# Side-chain replacements in a minibinder against a PaaI family thioesterase

The surface this binder covers on its target, a PaaI family thioesterase from Gammaproteobacteria, is made mostly of β-strands. Serines and threonines mingle there with a few hydrophobic side chains, an arginine and a glutamate, and an adjoining loop carries two more arginines. The binder, 85 residues long, lies against this surface mainly through its second and third helices.

Target sequence: MAYELMQTGYHAMLNYQHRDWGKGFSTVTLQIEPKHLNLAGVLHGGVLSGLLDIVCAQSGIYFPDEQVIRRSVTLSLTTTFTGQCCEGLITASGKVRAQGRRIYSASGEVKDAQGNLLAFGEGTFRYRSQDPIPANK

Starting binder sequence: SFAAARAAAREQLEVELRRFGVNFSDQQTTVLATIVAAFVVDDELDEDERDEDFLNVISQRLKYYGAPDDDLVQAIFQIYKRLRQ

The predicted pose of the binder on its target:
Amino acid sequence: MAYELMQTGYHAMLNYQHRDWGKGFSTVTLQIEPKHLNLAGVLHGGVLSGLLDIVCAQSGIYFPDEQVIRRSVTLSLTTTFTGQCCEGLITASGKVRAQGRRIYSASGEVKDAQGNLLAFGEGTFRYRSQDPIPANK
Amino acid sequence: SFAAARAAAREQLEVELRRFGVNFSDQQTTVLATIVAAFVVDDELDEDERDEDFLNVISQRLKYYGAPDDDLVQAIFQIYKRLRQ
């Protein structure tokens, strides 16, 4: 169910794949397609920032012991661009670095298939007031 | 507003970080300011819960940045308290 919920909207438009998701972390991959490139033919900065938002947010919402998802909203996301690429499989990883009852923050990075850093950043998130939703494993 | 709280928090953070001799990057300072602002505008926790949660989150963040310092945590806590008033 959690993966099904993430197959619609913005997530489906990017077309990334979940690889690992647990308490405090998330990893996704994206196969670069022409739609991901800017006018110069390199991976769009907006795609990199979008992946950072996704993995940072996802890193703090999954509570496997309770089998729930606590949805959140992004308060801030910083991005530093450190490399370019135009093809291949890229990997985005996020990890919680501070977590409280209502606020968490996470760091993230995106690397190319050779492990070169393309971007990194940090996000700050607030848990929504709504009840947690059930997670599917 | 959240943006006003963040700008005010950043100003005060820069003073305190300089006083403690801590050289955080612009992005690190922005993250701290964002956390402070998030707690300043929070109206879902009661005051004691919010204060406790703030100290916990800021302590974790400073540890991640390699600058664990209880006095710095308290200095940042006072920024949050002033902005809540």

All structures and binding effects described here are computed and still await experimental testing. Each variant makes one replacement in the working design, the best sequence up to that point. Target residues are always labelled as such, and all others belong to the binder.

## V57A

V57A is predicted to be severely damaging. Val57, in helix 3, only grazes target Ala98, Gln99, Gly100 and Ile103, yet with alanine in its place the binder cannot be reliably positioned. Such light contacts hardly explain the size of the effect. Valine's two methyl groups may fill space beside the target or brace the binder's own fold. Val57 stays.

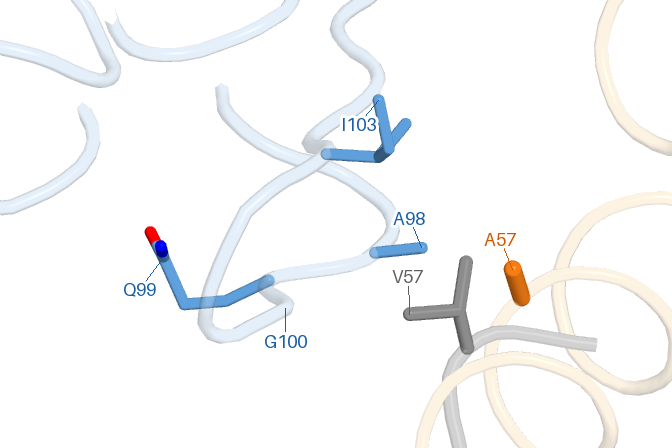
V57A, with the old side chain in gray, the new one in orange, and target Ala98, Gln99, Gly100 and Ile103 in blue. Dashes in these pictures mark polar contacts in a single prediction; the description keeps to bonds found in a majority of the models.

## N56S

The neighbouring replacement, N56S, is predicted to be tolerated, with no appreciable change. Asn56 brushes target Gln99, while serine finds no lasting partner. Tyr64 also loses its hydrogen bond to target Arg97, at no evident cost. Position 56 appears peripheral enough to accept either small polar residue, and the working design keeps asparagine.

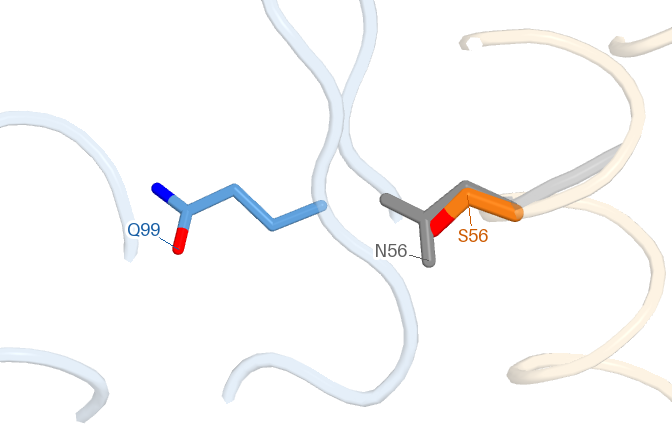
N56S beside target Gln99.

## F39Y

In helix 2, F39Y is predicted to be advantageous and enters the working design. Both rings rest against target Ile103, so the new contacts arise elsewhere: Thr34 meets target Leu75, Arg61 packs against target Ser105, and Asp53 hydrogen-bonds to the backbone of target Arg102. The added hydroxyl may subtly reseat the binder while the ring preserves the hydrophobic contact.

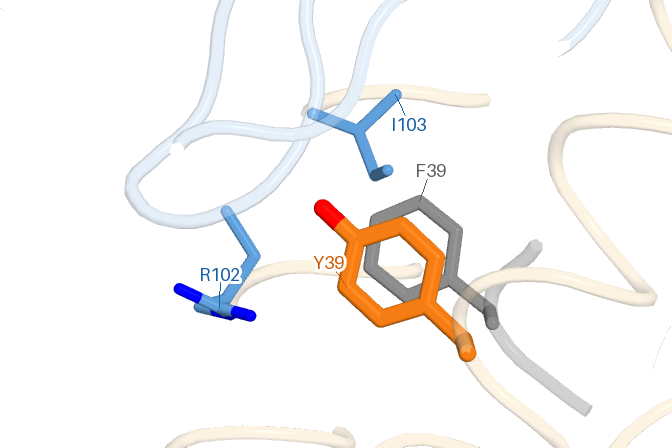
F39Y with target Arg102 and Ile103.

## Y39W

Enlarging that ring with Y39W is predicted to be highly damaging. Where tyrosine lies against target Ile103, tryptophan yields no trustworthy model of the complex, so there are no new contacts to inspect. The fused indole is plausibly too bulky for the space. Tyr39 is retained.

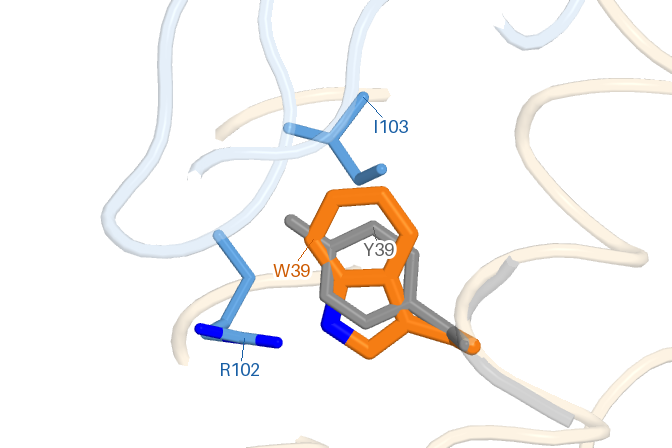
Y39W next to target Arg102 and Ile103.

## Q27Y

Q27Y, also in helix 2, is predicted to be damaging. Gln27 hydrogen-bonds to target Thr78 and Thr80, whereas tyrosine keeps only the packing against the former. Glu49, Glu52 and Asp53 gain contacts with target Arg101, but these do not make up the difference. A flexible amide probably suits the two threonine hydroxyls better than a rigid ring, and glutamine stays.

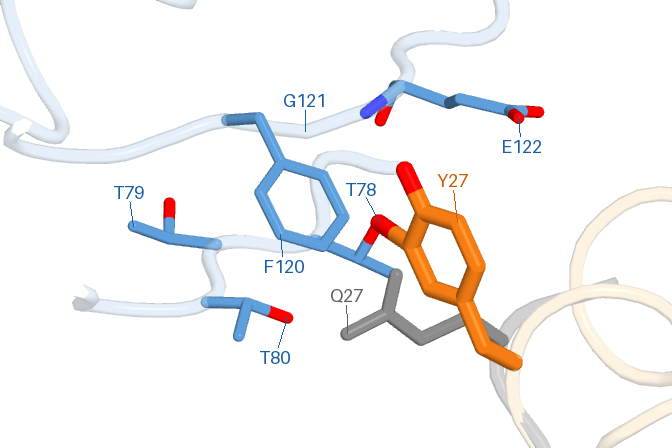
Q27Y among target residues including Thr78, Thr80, Phe120 and Glu122.

## L45D

The prediction for L45D is damaging, so leucine remains. From the loop between helices 2 and 3, Leu45 leans on target Arg102. Aspartate makes no persistent contact despite its complementary charge. Asp43 picks up a salt bridge to that arginine, but Thr34 and Arg61 lose their packing against target Leu75 and Ser105, respectively. Arginine has a hydrocarbon stem as well as a charge, which may be why leucine suits it here.

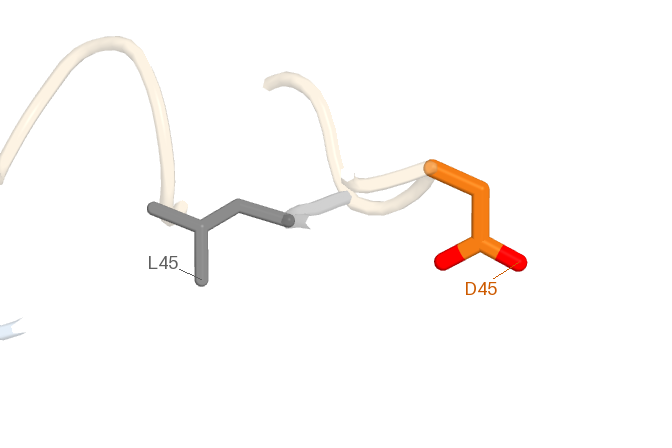
L45D, with the old binder superimposed on the new pose and no target residue near enough to draw.

## F2V

Near the start of helix 1, F2V is predicted to be damaging and is set aside. Phe2 touches target Leu75, and valine does not sustain that contact. The lost packing may contribute, but valine also branches at its β-carbon, which is generally unfavorable in a helix. This variant alone cannot separate the two effects.

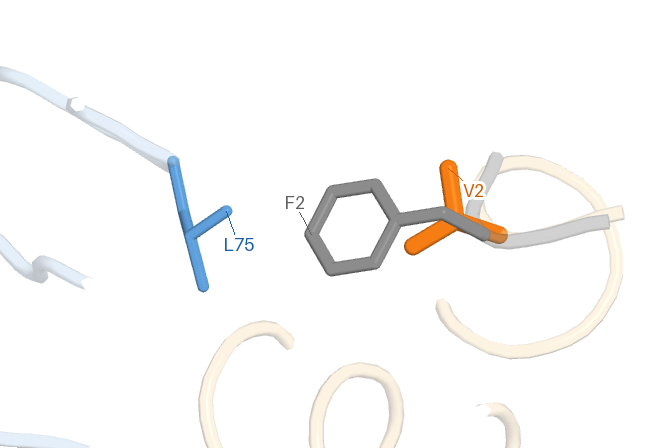
F2V alongside target Leu75.

## Y39M

Y39M is predicted to be strongly damaging. Methionine still contacts target Ile103, as tyrosine does, so the contacts leave the result unexplained. Taken with phenylalanine and tryptophan, it suggests that the position needs the flat shape and size of a single aromatic ring, which a flexible chain cannot supply. The working design keeps Tyr39.

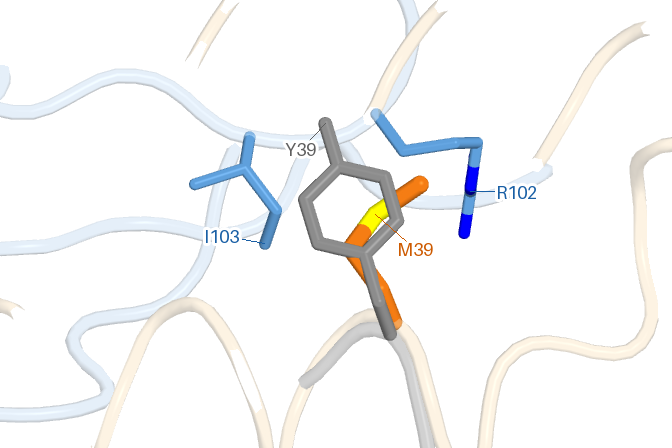
Y39M shown with target Arg102 and Ile103.

## Q60M

In helix 3, Q60M is predicted to be very damaging and is not adopted. Gln60 sits against target Ala98 and hydrogen-bonds to the backbone of target Gln99. Methionine, of similar length, preserves the packing but loses the bond, and Asp53 loses its own bond to the backbone of target Arg102. The amide probably helps hold the helix in register with this stretch of target main chain.

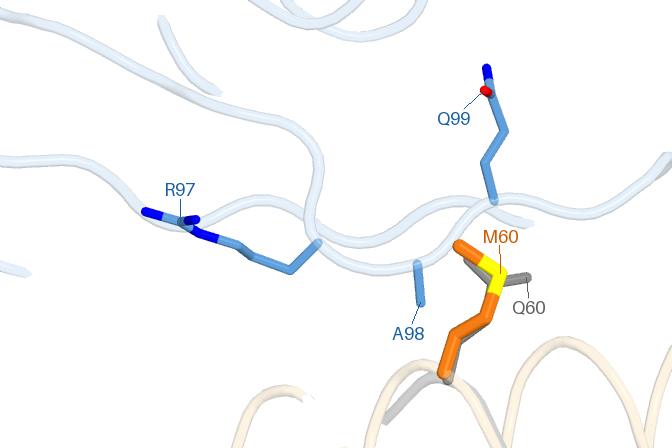
Q60M with target Arg97, Ala98 and Gln99.

## F2A

F2A is predicted to be advantageous and is carried forward with Tyr39. Like valine, alanine gives up the contact between Phe2 and target Leu75, so that loss cannot explain their opposite outcomes. Helix preference offers a possible reason that fits all three residues: alanine favors a helix most, phenylalanine less and valine least. The benefit may therefore lie within the binder itself.

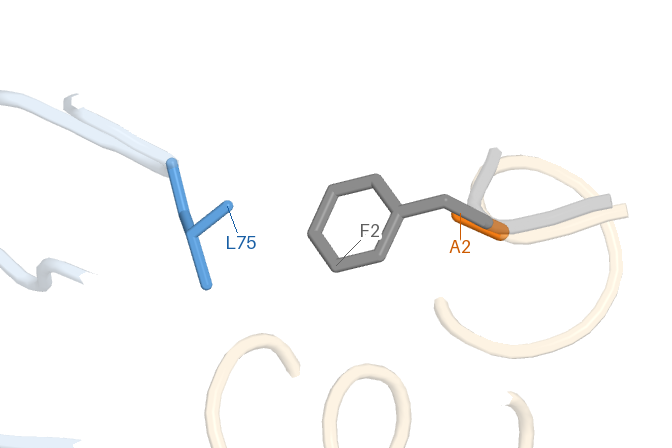
F2A alongside target Leu75.

## T34N

T34N, in helix 2, is predicted to be damaging. Thr34 nestles against target Leu75, Ser76 and Thr124. Asparagine contacts only the serine, although it forms a hydrogen bond there. Elsewhere, target Arg102 loses its salt bridge with Asp42 and its backbone bond with Asp53, and Arg61 no longer packs against target Ser105. Threonine's compact branch seems to fit these strands better, and it is kept.

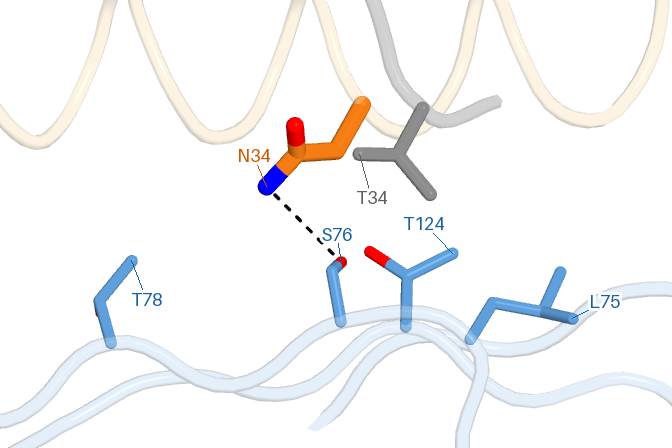
T34N among target Leu75, Ser76, Thr78 and Thr124.

## R61Q

The helix 3 replacement R61Q is predicted to be strongly advantageous, and it joins Ala2 and Tyr39 in the working design. Glutamine preserves arginine's contact with target Ala98 and its hydrogen bond to target Ser105. It gives up the packing against that serine and the salt bridge to target Glu122. Meanwhile, Glu52 gains a salt bridge to target Arg101, and Tyr64 loses its hydrogen bond to target Ser107.

These exchanges do not obviously add up to so large a gain. One possibility is that a shorter, neutral side chain makes the useful hydrogen bond without crowding the interface or placing a positive charge near target Arg97.

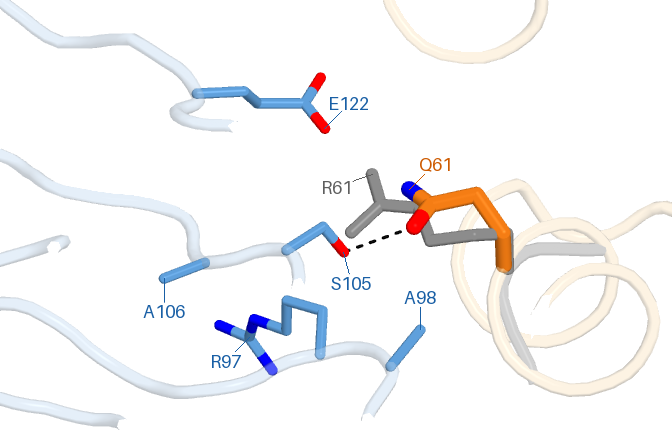
R61Q among target residues including Arg97, Ala98, Ser105 and Glu122.

## R6K

R6K is predicted to be tolerated, leaving binding essentially unchanged. Arg6, in helix 1, skims target Leu75 and Ser76, and lysine skims only the serine. Both are long and positively charged, and so marginal a contact apparently does not distinguish them. Arg6 remains.

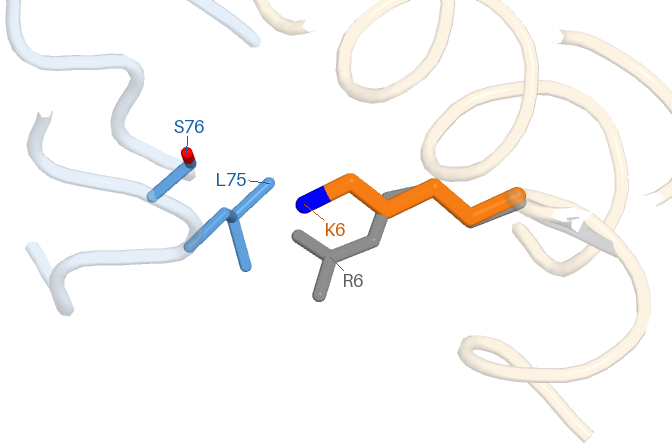
R6K near target Leu75 and Ser76.

## T34H

With T34H, the predicted effect is damaging. In the current working design, Thr34 hydrogen-bonds to target Ser76 while touching it and target Leu75 and Thr124. Histidine retains only the interactions with the serine, and new packing between Glu49 and target Arg101 does not compensate. As with asparagine, the hydrogen bond seems insufficient without threonine's broader packing, so Thr34 stays.

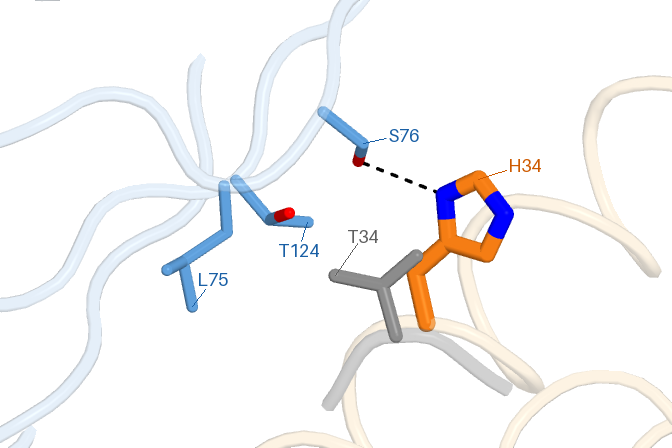
T34H with target Leu75, Ser76 and Thr124.

## Q12G

Q12G is predicted to be tolerated, with neither clear gain nor loss. Neither residue at this helix 1 position has a stable contact with the target. Glycine usually weakens a helix, but no penalty is apparent here, a reminder that helix preference need not matter equally at every site. The working design retains Gln12.

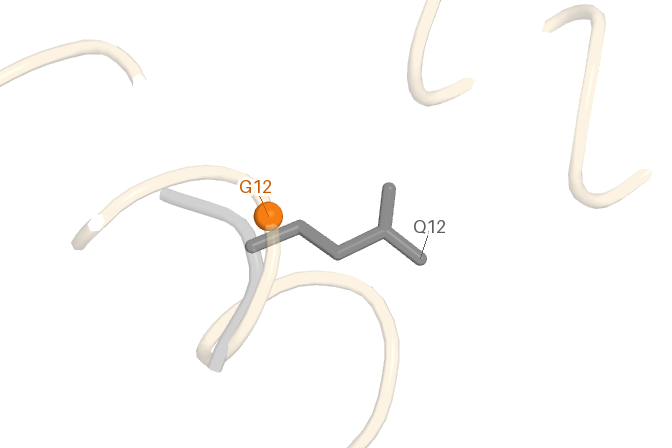
Q12G, with no target residue close enough to be shown.

## Y64N

Y64N, in helix 3, is predicted to be damaging and is left out. Tyr64 lies against target Arg97. Asparagine maintains contact and even adds a hydrogen bond to that residue's backbone, but the salt bridge from Glu52 to target Arg101 disappears. An aromatic face can cover more of an arginine than a small amide can, which may outweigh the extra bond.

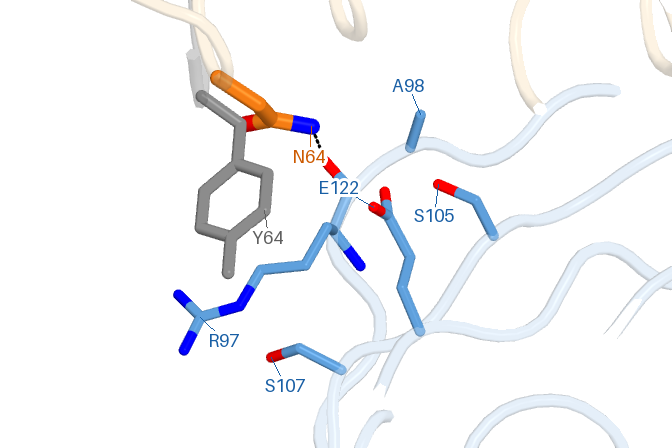
Y64N among target Arg97, Ala98, Ser105, Ser107 and Glu122.

## Y64Q

The longer amide of Y64Q is also predicted to be damaging, so Tyr64 stays. Glutamine still touches target Arg97, and again Glu52 loses its salt bridge to target Arg101. Extra reach apparently does not substitute for the ring, although neither variant separates the loss of the ring from that of the distant bridge.

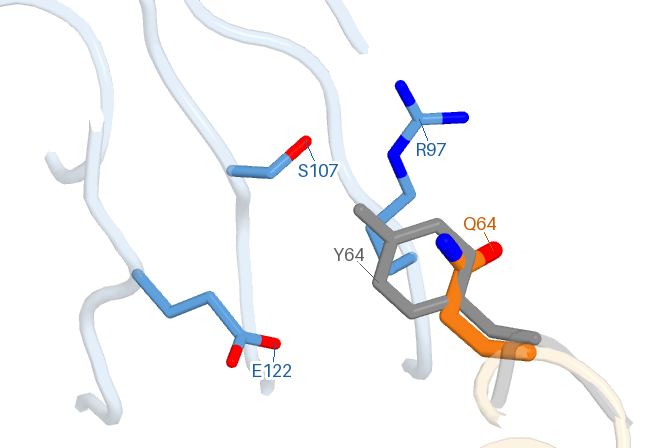
Y64Q with target Arg97, Ser107 and Glu122.

## The final design: F2A/F39Y/R61Q

The best design of the series carries F2A/F39Y/R61Q. Together these replacements are predicted to be strongly advantageous over the start, and the interface is modelled with confidence.

Final binder sequence: SAAAARAAAREQLEVELRRFGVNFSDQQTTVLATIVAAYVVDDELDEDERDEDFLNVISQQLKYYGAPDDDLVQAIFQIYKRLRQ

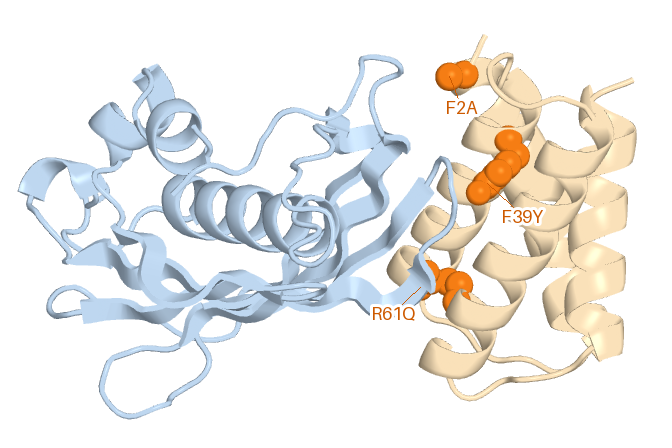
The whole final complex, with the target in pale blue, the binder in pale orange and the side chains changed by F2A/F39Y/R61Q as orange spheres.

## What this target wants from a binder

Along helix 2, the predictions favor an amide at position 27 for target Thr78 and Thr80, a compact threonine at 34 spanning target Leu75, Ser76 and Thr124, and a single aromatic ring at 39, preferably tyrosine, against target Ile103. In the following loop, they prefer leucine to aspartate at 45, beside target Arg102.

Along helix 3, they favor valine's bulk at 57, glutamines at 60 and 61 for hydrogen bonds to the target's Gln99 backbone and Ser105, and tyrosine at 64 against target Arg97. In the final model, Asp42, Glu44, Glu49, Glu52 and Asp53 engage the target's two loop arginines, Ala38 meets target Ile103, and Val31 and Tyr65 meet target Glu122, though none of these binder positions is varied. Helix 1 contributes little direct contact, with alanine preferred at 2 and some latitude at 6 and 12.

The predictions argue most strongly against alanine at 57, tryptophan or methionine at 39, and methionine at 60. They also discourage choosing a residue for one polar contact alone: new hydrogen bonds do not rescue asparagine at 34 or 64, and position 61 fares far better with a neutral glutamine than with a salt-bridging arginine.